The target was a type II toxin-antitoxin system RelE/ParE family toxin from Nitrospirota, or possibly one domain of it.

Target sequence: MERGDLAFHPKASEEYIEALGWYAQCGEHLGQGFEQEIDRSLRLIADSPERWPHHEPHHRRILVRRFPYVIVYFLQGAKVWIVAIAHGHRKPGYWRSRTVPI

Starting nanobody, numbered sequentially along the chain: QVQLVESGGGLVQAGGSLRLSCAASGITIIIARMGWYRQAPGKERELVAGIKPFNGSTYYADSVKGRFTISRDNAKNTVYLQMNSLKPEDTAVYYCAARLLGSSGRYYWGQGTQVTVSS

Predicted starting complex, target first:
């Protein structure tokens, strides 16, 4: 299995930065923990991009451990687009309008 | 456990080129601020070049602008420093560094690779 070439949609990077900031304000250990679990999930995605099943026409999901987040991504050739770092309370599928460069 | 492994250092004549590599493991470089630092004998460690997380905006020390280029390959989880038009004053140990975002950020360092530029 080829490793995925990760890329972030700008809205996904904003979601990550906002969530990290919120947990860091709650406590240093929570901020560090959130970073670690997102990093772990991204490494799992990069190592086996096709391992996680479709739940939508193109998009795949991985549950983040310990935190109420889902990473939503899709594959475009060798490129792996992270399109959302989605909190569980957000409207399902709110990220569907997010497009990436061809 | 984060590891950063530098390679590509060596001896080169002034005006020559070298390409440094930093292979990262235990950390996903797209969410980290990655950088190259250098330390010459008797001097403080100084920033050479950096690349920001996500969009990958780059920045450089004034002394290397136009000569050095930092880049990354997210698929290989590797950062590069292309060094052109090398000068004797570029002689130093070059270190790869990684810092995660947020107030809890900590620096991870490689062991360094020697670059020696002879006249």
């Amino acid at each position: 299995m080829e490793r995925g070439d990760l890329a972030f949609h700008p809205k996904a990077s904003e979601e990550y930065i906002e969530a990290l900031g919120w947990y860091a304000q709650c406590g240093e250990h929570l901020g560090q923990g959130f970073e670690q679990e997102i990093d772990r999930s991204l490494r799992l995605i990069a190592d086996s991009p096709e391992r996680w099943p479709h739940h939508e026409p193109h998009h795949r999901r991985i549950l983040v451990r310990r935190f109420p987040y889902v990473i939503v991504y899709f594959l475009q050739g060798a490129k792996v687009w992270i399109v959302a770092i989605a909190h569980g309370h957000r409207k399902p599928g709110y990220w569907r309008s997010r497009t990436v460069p061809i | 456990q984060v590891q950063l492994v530098e390679s590509g250092g060596g001896l080169v004549q002034a005006g020559g080129s070298l390409r440094l590599s930093c292979a990262a493991s235990g950390i996903t470089i797209i969410i980290a601020r990655m950088g190259w630092y250098r330390q010459a004998p008797g001097k403080e460690r100084e920033l050479v070049a950096g690349i920001k997380p996500f969009n990958g905006s780059t920045y450089y020390a004034d002394s290397v602008k136009g000569r050095f280029t930092i880049s990354r390959d997210n698929a290989k989880n590797t950062v590069y420093l292309q060094m052109n038009s090398l000068k004797p004053e570029d002689t130093a140990v070059y270190y790869c560094a990684a810092r995660l975002l947020g107030s809890s950020g900590r620096y991870y360092w490689g062991q360094g690779t020697q670059v020696t530029v002879s006249s």

All structures and outcomes below are predictions from a structural model, and none was verified by measurement.

## Design 1: L101Y

With L101Y in the nanobody's CDR3, the modelled interface deteriorated sharply. Leu101 had hydrogen-bonded through its backbone to Glu35, on a target helix, whereas the tyrosine variant could not be placed reliably on the target. Tyrosine offers the same backbone, so the trouble probably lay in its larger, more rigid side chain. The starting nanobody remained the current lead.

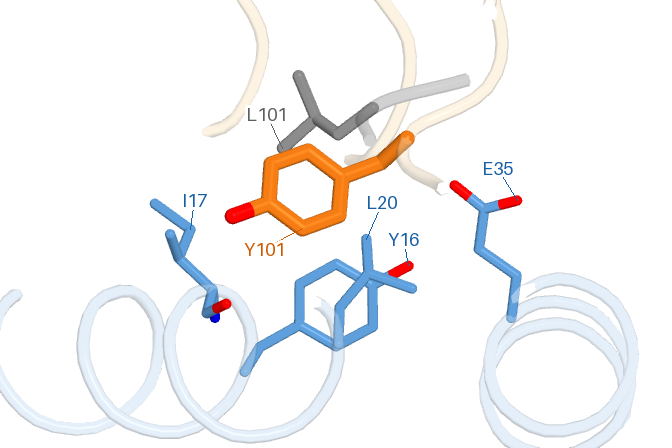
L101Y laid onto the earlier pose near target Tyr16, Ile17, Leu20 and Glu35, with the old side chain gray, the new one orange and target residues blue. These views use one predicted model apiece and draw its polar contacts as dashes; the description keeps to bonds found in a majority of the models.

## Design 2: F54L

F54L, in CDR2, scored far below the current lead and was dropped. Phe54 had rested against the target's Phe8, on a strand, and Ser13, Tyr16 and Ile17, on a helix. With leucine, the model found no dependable binding position. Both residues are hydrophobic, which suggested that this largely nonpolar patch also needed the size and flat face of the ring.

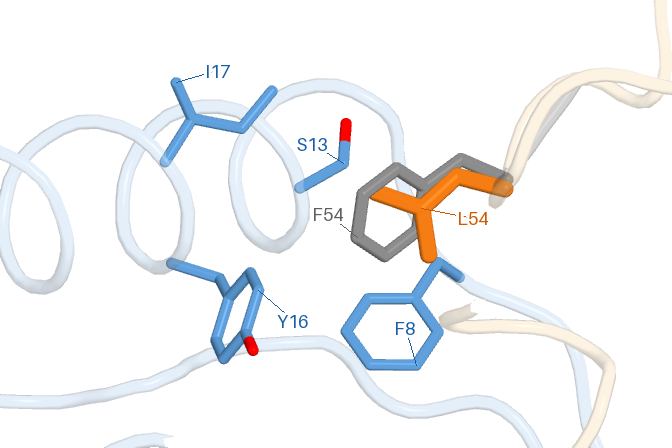
F54L laid onto the earlier pose, with target Phe8, Ser13, Tyr16 and Ile17.

## Design 3: Y107D

The CDR3 substitution Y107D left the score essentially level. Neither tyrosine nor aspartate made a lasting contact with the target, which probably explains why so large a chemical change mattered so little. The backbone of framework Ala75 gained a hydrogen bond to target Arg3, with no evident benefit. The current lead kept Tyr107.

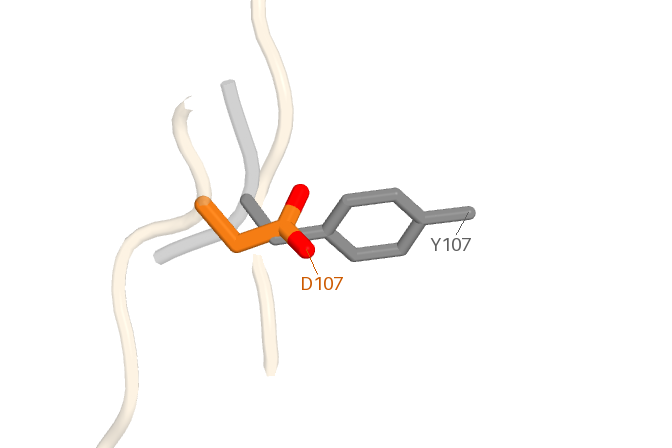
Y107D, with no target residue near enough to be drawn.

## Design 4: I31N, F54N and G102L

Together, I31N in CDR1, F54N in CDR2 and G102L in CDR3 were computed to be highly unfavorable. In the current lead, Ile31 lay against target Phe8 and Asp39, Phe54 covered the patch around Phe8 and Tyr16, and Gly102 only grazed Leu20. The variant had no well-defined placement and was discarded. Putting polar asparagines in place of both hydrophobic neighbors of Phe8 was a plausible cause, but this design could not separate the three effects.

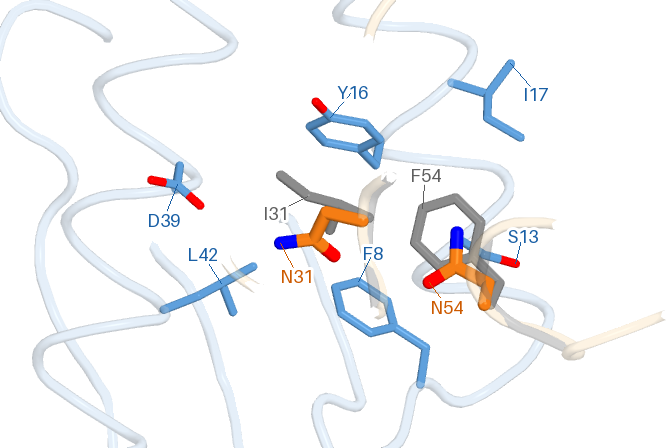
I31N and F54N laid onto the earlier pose, with target Phe8, Ser13, Tyr16, Ile17, Asp39 and Leu42.

## Design 5: I27Q

I27Q, in CDR1, was far inferior by the score and was not kept. Ile27 had only brushed target Asp39 and Arg43, yet glutamine left the model unsure where the nanobody sat. Such faint contacts did not account for the loss. The isoleucine may instead have supported the shape of CDR1, where Thr28 hydrogen-bonded to target Asp39 and Ile30 lay along the strand from Leu6 to Phe8.

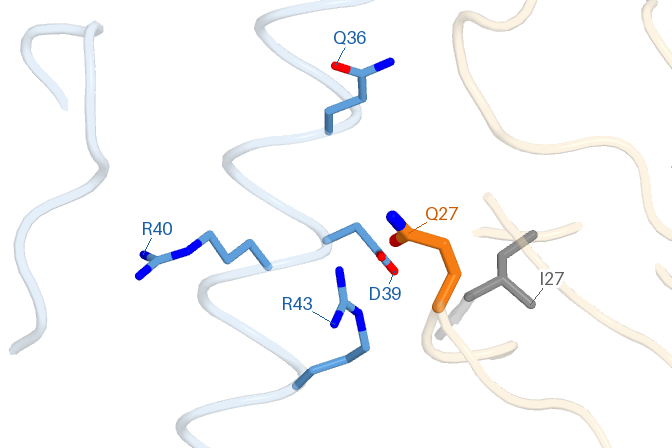
I27Q laid onto the earlier pose, with target Gln36, Asp39, Arg40 and Arg43.

## Design 6: G102L

With G102L alone, the modelled interface improved. Glycine, having no side chain, had scarcely reached target Leu20. Leucine packed against Leu20, Gly31 and Glu35, and its backbone formed a hydrogen bond to Glu35. The backbone of framework Asn74 also gained a hydrogen bond to target Arg3.

The leucine appeared to fill vacant space between target helices, where Gly31 leaves room for an incoming side chain. This result also pointed to one or both asparagines as the problem in design 4. The Leu102 variant became the current lead.

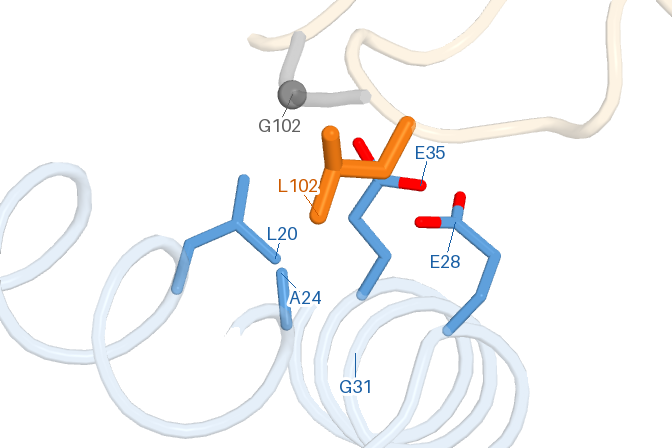
G102L with target Leu20, Ala24, Glu28, Gly31 and Glu35.

## Design 7: L101Y

L101Y, now made alongside Leu102, scored below the current lead. Like leucine, Tyr101 packed against target Leu20 and made the backbone hydrogen bond to Glu35, but neighboring Leu102 lost touch with target Gly31. The ring may have nudged the loop out of its best fit. The penalty was milder than in design 1, perhaps because Leu102 helped hold CDR3 in place. Leu101 was retained.

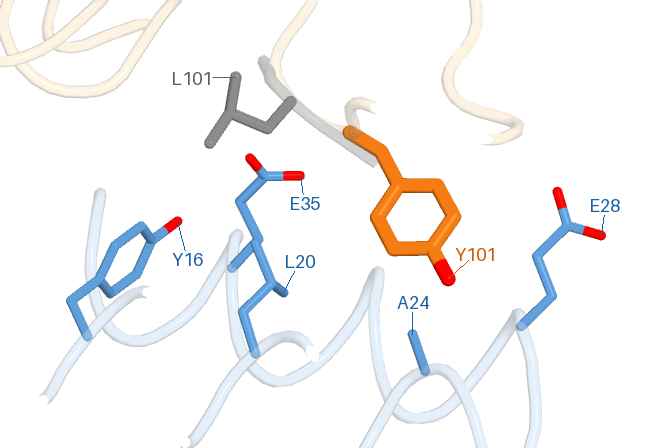
L101Y with target Tyr16, Leu20, Ala24, Glu28 and Glu35.

## Design 8: L101I

L101I was computed to be roughly neutral. Isoleucine preserved the packing on target Leu20 and the backbone bond to Glu35, and also reached Tyr16. The position seemed to accept either aliphatic side chain of this size, and the added contact brought no clear gain. The current lead was unchanged.

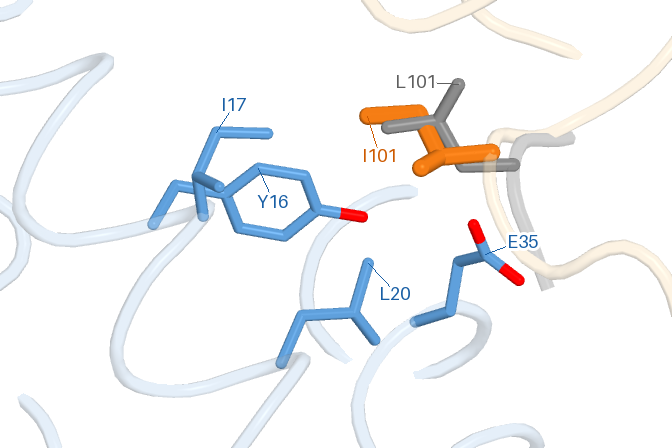
L101I with target Tyr16, Ile17, Leu20 and Glu35.

## Design 9: F54Y

F54Y was expected to hurt badly, and it was not carried forward. The nanobody adopted a different pose, in which Tyr54 lay against target Ala24, Glu28 and Gln32, away from the Phe8, Ser13, Tyr16 and Ile17 patch that phenylalanine had occupied. Tyrosine adds only a hydroxyl, so the original site probably lacked either room or a suitable partner for that polar group.

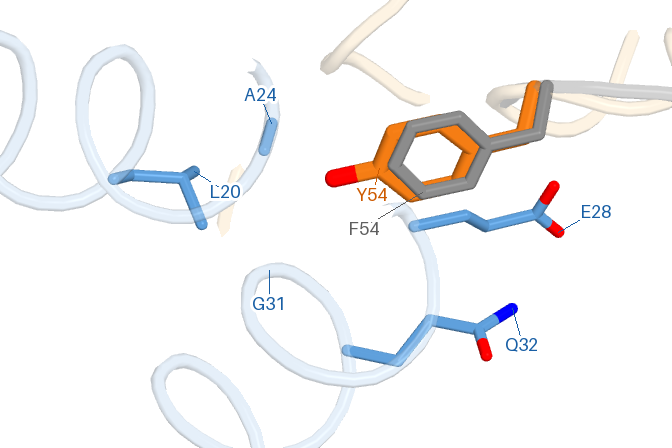
F54Y with the old binder laid onto the new pose, showing target Leu20, Ala24, Glu28, Gly31 and Gln32.

## Design 10: F54H

The modelled interface deteriorated greatly with F54H. Histidine stayed against target Phe8, Ser13 and Tyr16 and hydrogen-bonded to Ser13, but gave up the contact with Ile17. The nanobody's Ile31 newly touched target Tyr16. These additions apparently could not make up for burying a smaller, more polar ring. Taken with leucine and tyrosine, this suggested a site selective for both the shape and the nonpolar character of Phe54, which stayed in the current lead.

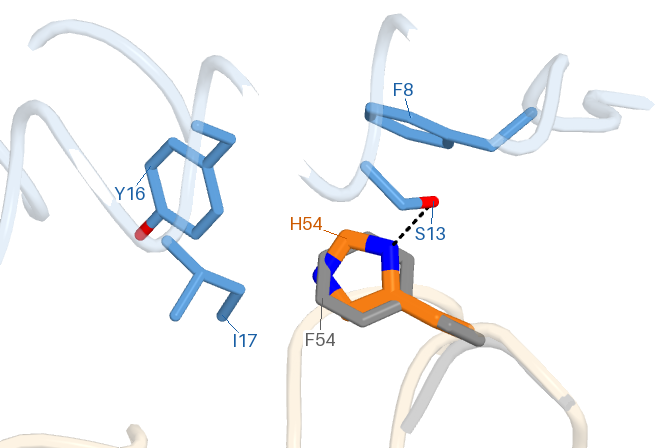
F54H with target Phe8, Ser13, Tyr16 and Ile17.

## Design 11: L100Y

L100Y, in CDR3, was superior by the score. Leu100 had packed only on target Glu35. Tyrosine kept that contact and extended a helical turn further, packing on Asp39 and hydrogen-bonding to it. The nanobody's Thr28 lost a hydrogen bond to the backbone of Asp39.

Tyrosine plausibly suited this acidic stretch because its ring can lie along the carbon portions of the side chains while its hydroxyl donates to a carboxylate. This design, carrying Tyr100 and Leu102, became the current lead.

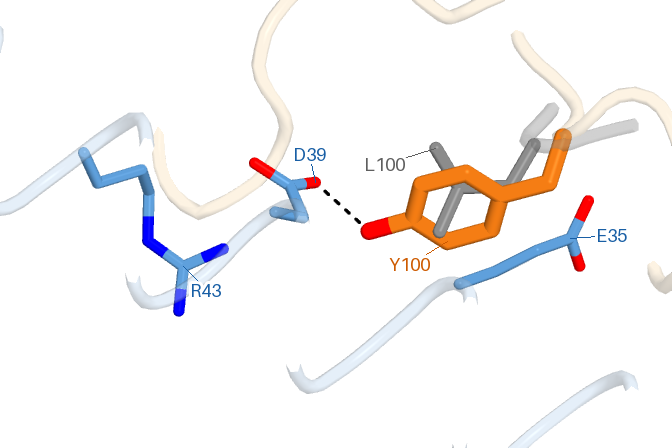
L100Y with target Glu35, Asp39 and Arg43.

## Design 12: I27R, I30V and Y100R

The combination of I27R and I30V in CDR1 with Y100R in CDR3 scored far below the current lead and was set aside. Arg27 packed on target Asp39, which isoleucine had only grazed. The shorter Val30 kept target Leu6 and Phe8 but lost Ala7. Arg100 packed on Glu35 and formed a salt bridge with it, but lacked tyrosine's contacts with Asp39.

Elsewhere in the nanobody, Leu102 lost its backbone bond to Glu35, and Asn74 and Asn77 lost their hydrogen bonds to Arg3, although Asn74 gained one to the backbone of Leu6. Positive charge facing an acidic helix was evidently not enough, but no single substitution could be blamed.

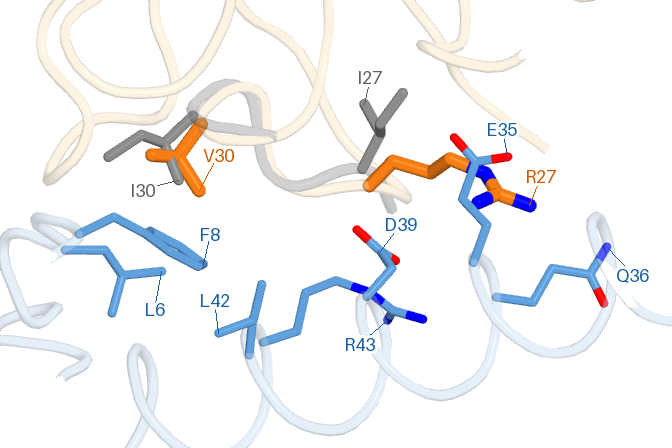
I30V and I27R with target Leu6, Phe8, Glu35, Gln36, Asp39, Leu42 and Arg43.

## Design 13: Y107D

Y107D, made on the lead with Tyr100 and Leu102, gave no appreciable change in score. As in design 3, neither side chain engaged the target consistently, so the position appeared to lie outside the interface. The substitution was not adopted.

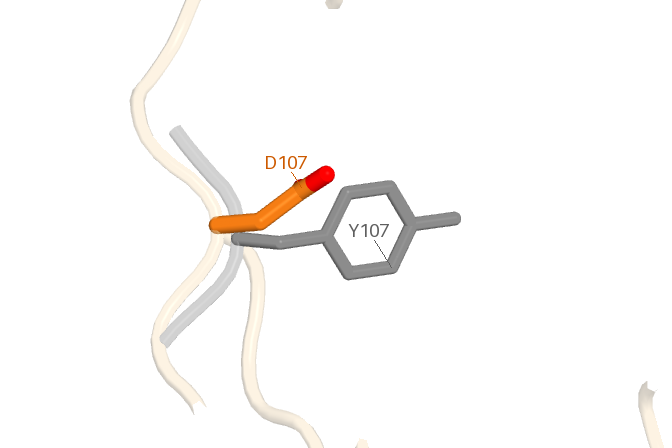
Y107D, shown without target residues because none lay close enough.

## Design 14: I27H

I27H was computed to be strongly unfavorable. Histidine skimmed target Asp39 and Arg43 just as isoleucine had, and the losses appeared in the framework: Asn74 and Asn77 both lost their hydrogen bonds to target Arg3, and Asn77 no longer packed against it. Those bonds had also vanished in the design containing Arg27. One reading, which fit glutamine too, was that a hydrophobic residue here helped position CDR1 and the adjacent framework loop. The current lead kept Ile27.

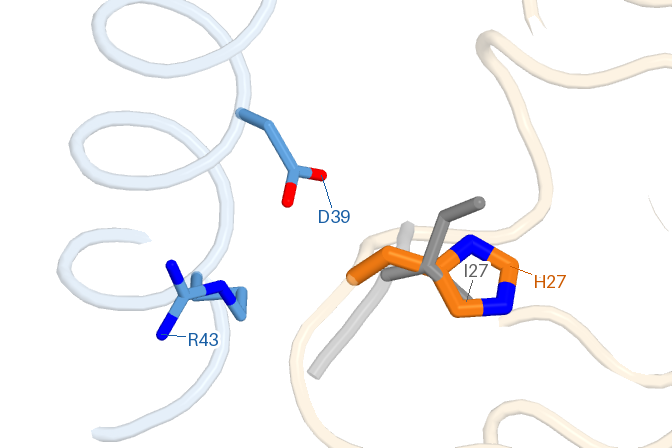
I27H with target Asp39 and Arg43.

## Design 15: L101G

L101G was expected to hurt, and the current lead stood. Glycine preserved the backbone hydrogen bond to target Glu35 but lost the packing on Tyr16 that Leu101 made in this lead. Framework Asn77 also lost its hydrogen bond to target Arg3. The side chain thus seemed to contribute beyond the backbone bond, with leucine and isoleucine fitting between a glycine that was too small and a tyrosine that was too bulky.

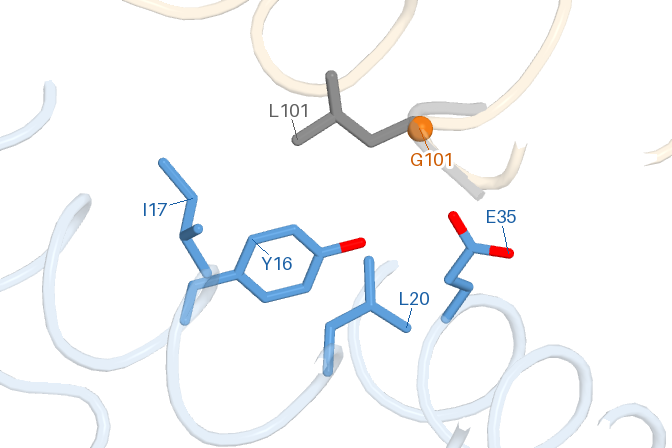
L101G with target Tyr16, Ile17, Leu20 and Glu35.

## Design 16: M34S, N55D and Y107D

With M34S in CDR1, N55D in CDR2 and Y107D in CDR3, the design scored above the current lead and replaced it. None of these positions made a persistent target contact before or after, and the only contact change was the loss of the hydrogen bond from framework Asn77 to target Arg3. The contacts therefore did not explain the gain. An indirect effect on loop shape or overall charge was possible. Y107D alone had been neutral, but the credit could not be assigned to any one substitution.

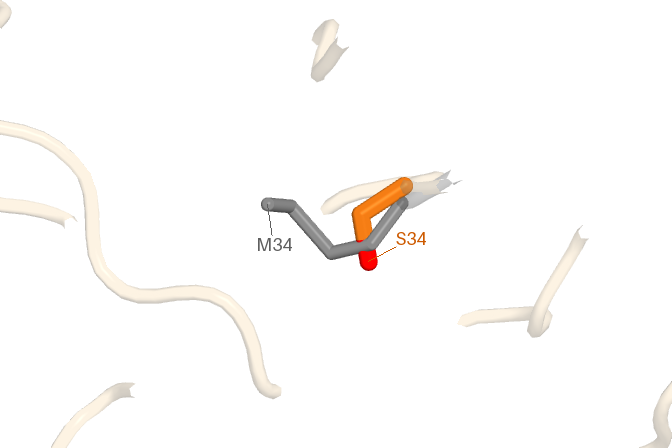
M34S, with no target residue within drawing range.

## Final design

The best design overall was design 16, carrying M34S, N55D, L100Y, G102L and Y107D. It scored far above the starting nanobody, and its interface was predicted with confidence.

Final sequence: QVQLVESGGGLVQAGGSLRLSCAASGITIIIARSGWYRQAPGKERELVAGIKPFDGSTYYADSVKGRFTISRDNAKNTVYLQMNSLKPEDTAVYYCAARYLLSSGRDYWGQGTQVTVSS

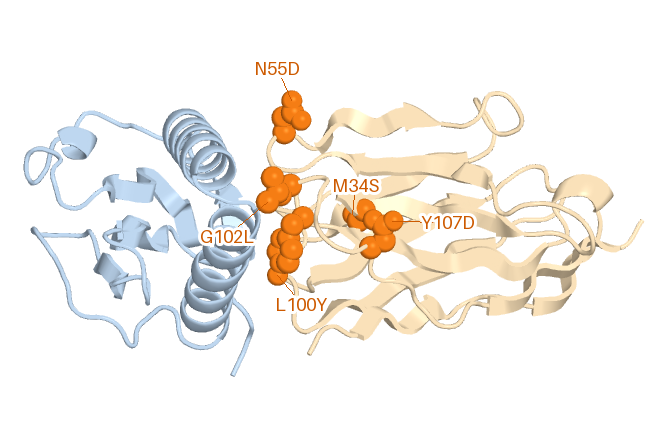
The whole final complex, with the target pale blue, the binder pale orange and the side chains that differ from the start as orange spheres.

## What the target wants from a binder

The predictions favored nonpolar side chains around target Phe8. The nanobody's Phe54 covered Phe8, Ser13, Tyr16 and Ile17, and no replacement tried came close to it. Ile30 lay along target Leu6 to Phe8, and Ile31 bridged Phe8, Asp39 and Leu42, though neither was tested alone.

Along the target's acidic helix, the model favored packing combined with hydrogen bonds. That meant tyrosine at binder position 100, reaching Glu35 and Asp39; leucine or isoleucine at 101, beside Leu20; and leucine at 102, against Ala24, Gly31, Gln32 and Glu35. The backbones of 101 and 102 both bonded to Glu35. Around this core, the nanobody's Thr28 hydrogen-bonded to Asp39, Gly26 to Arg43, and Ser104 to Glu28 and Gln32, while framework Asn74, Ala75 and Asn77 met the target near Arg3 and Asp5.

The predictions argued against smaller or more polar residues at binder position 54, against tyrosine or glycine at 101, and against polar or charged replacements for Ile27, despite how little it touched the target. A new hydrogen bond or salt bridge was not expected to help where it came at the cost of the existing fit.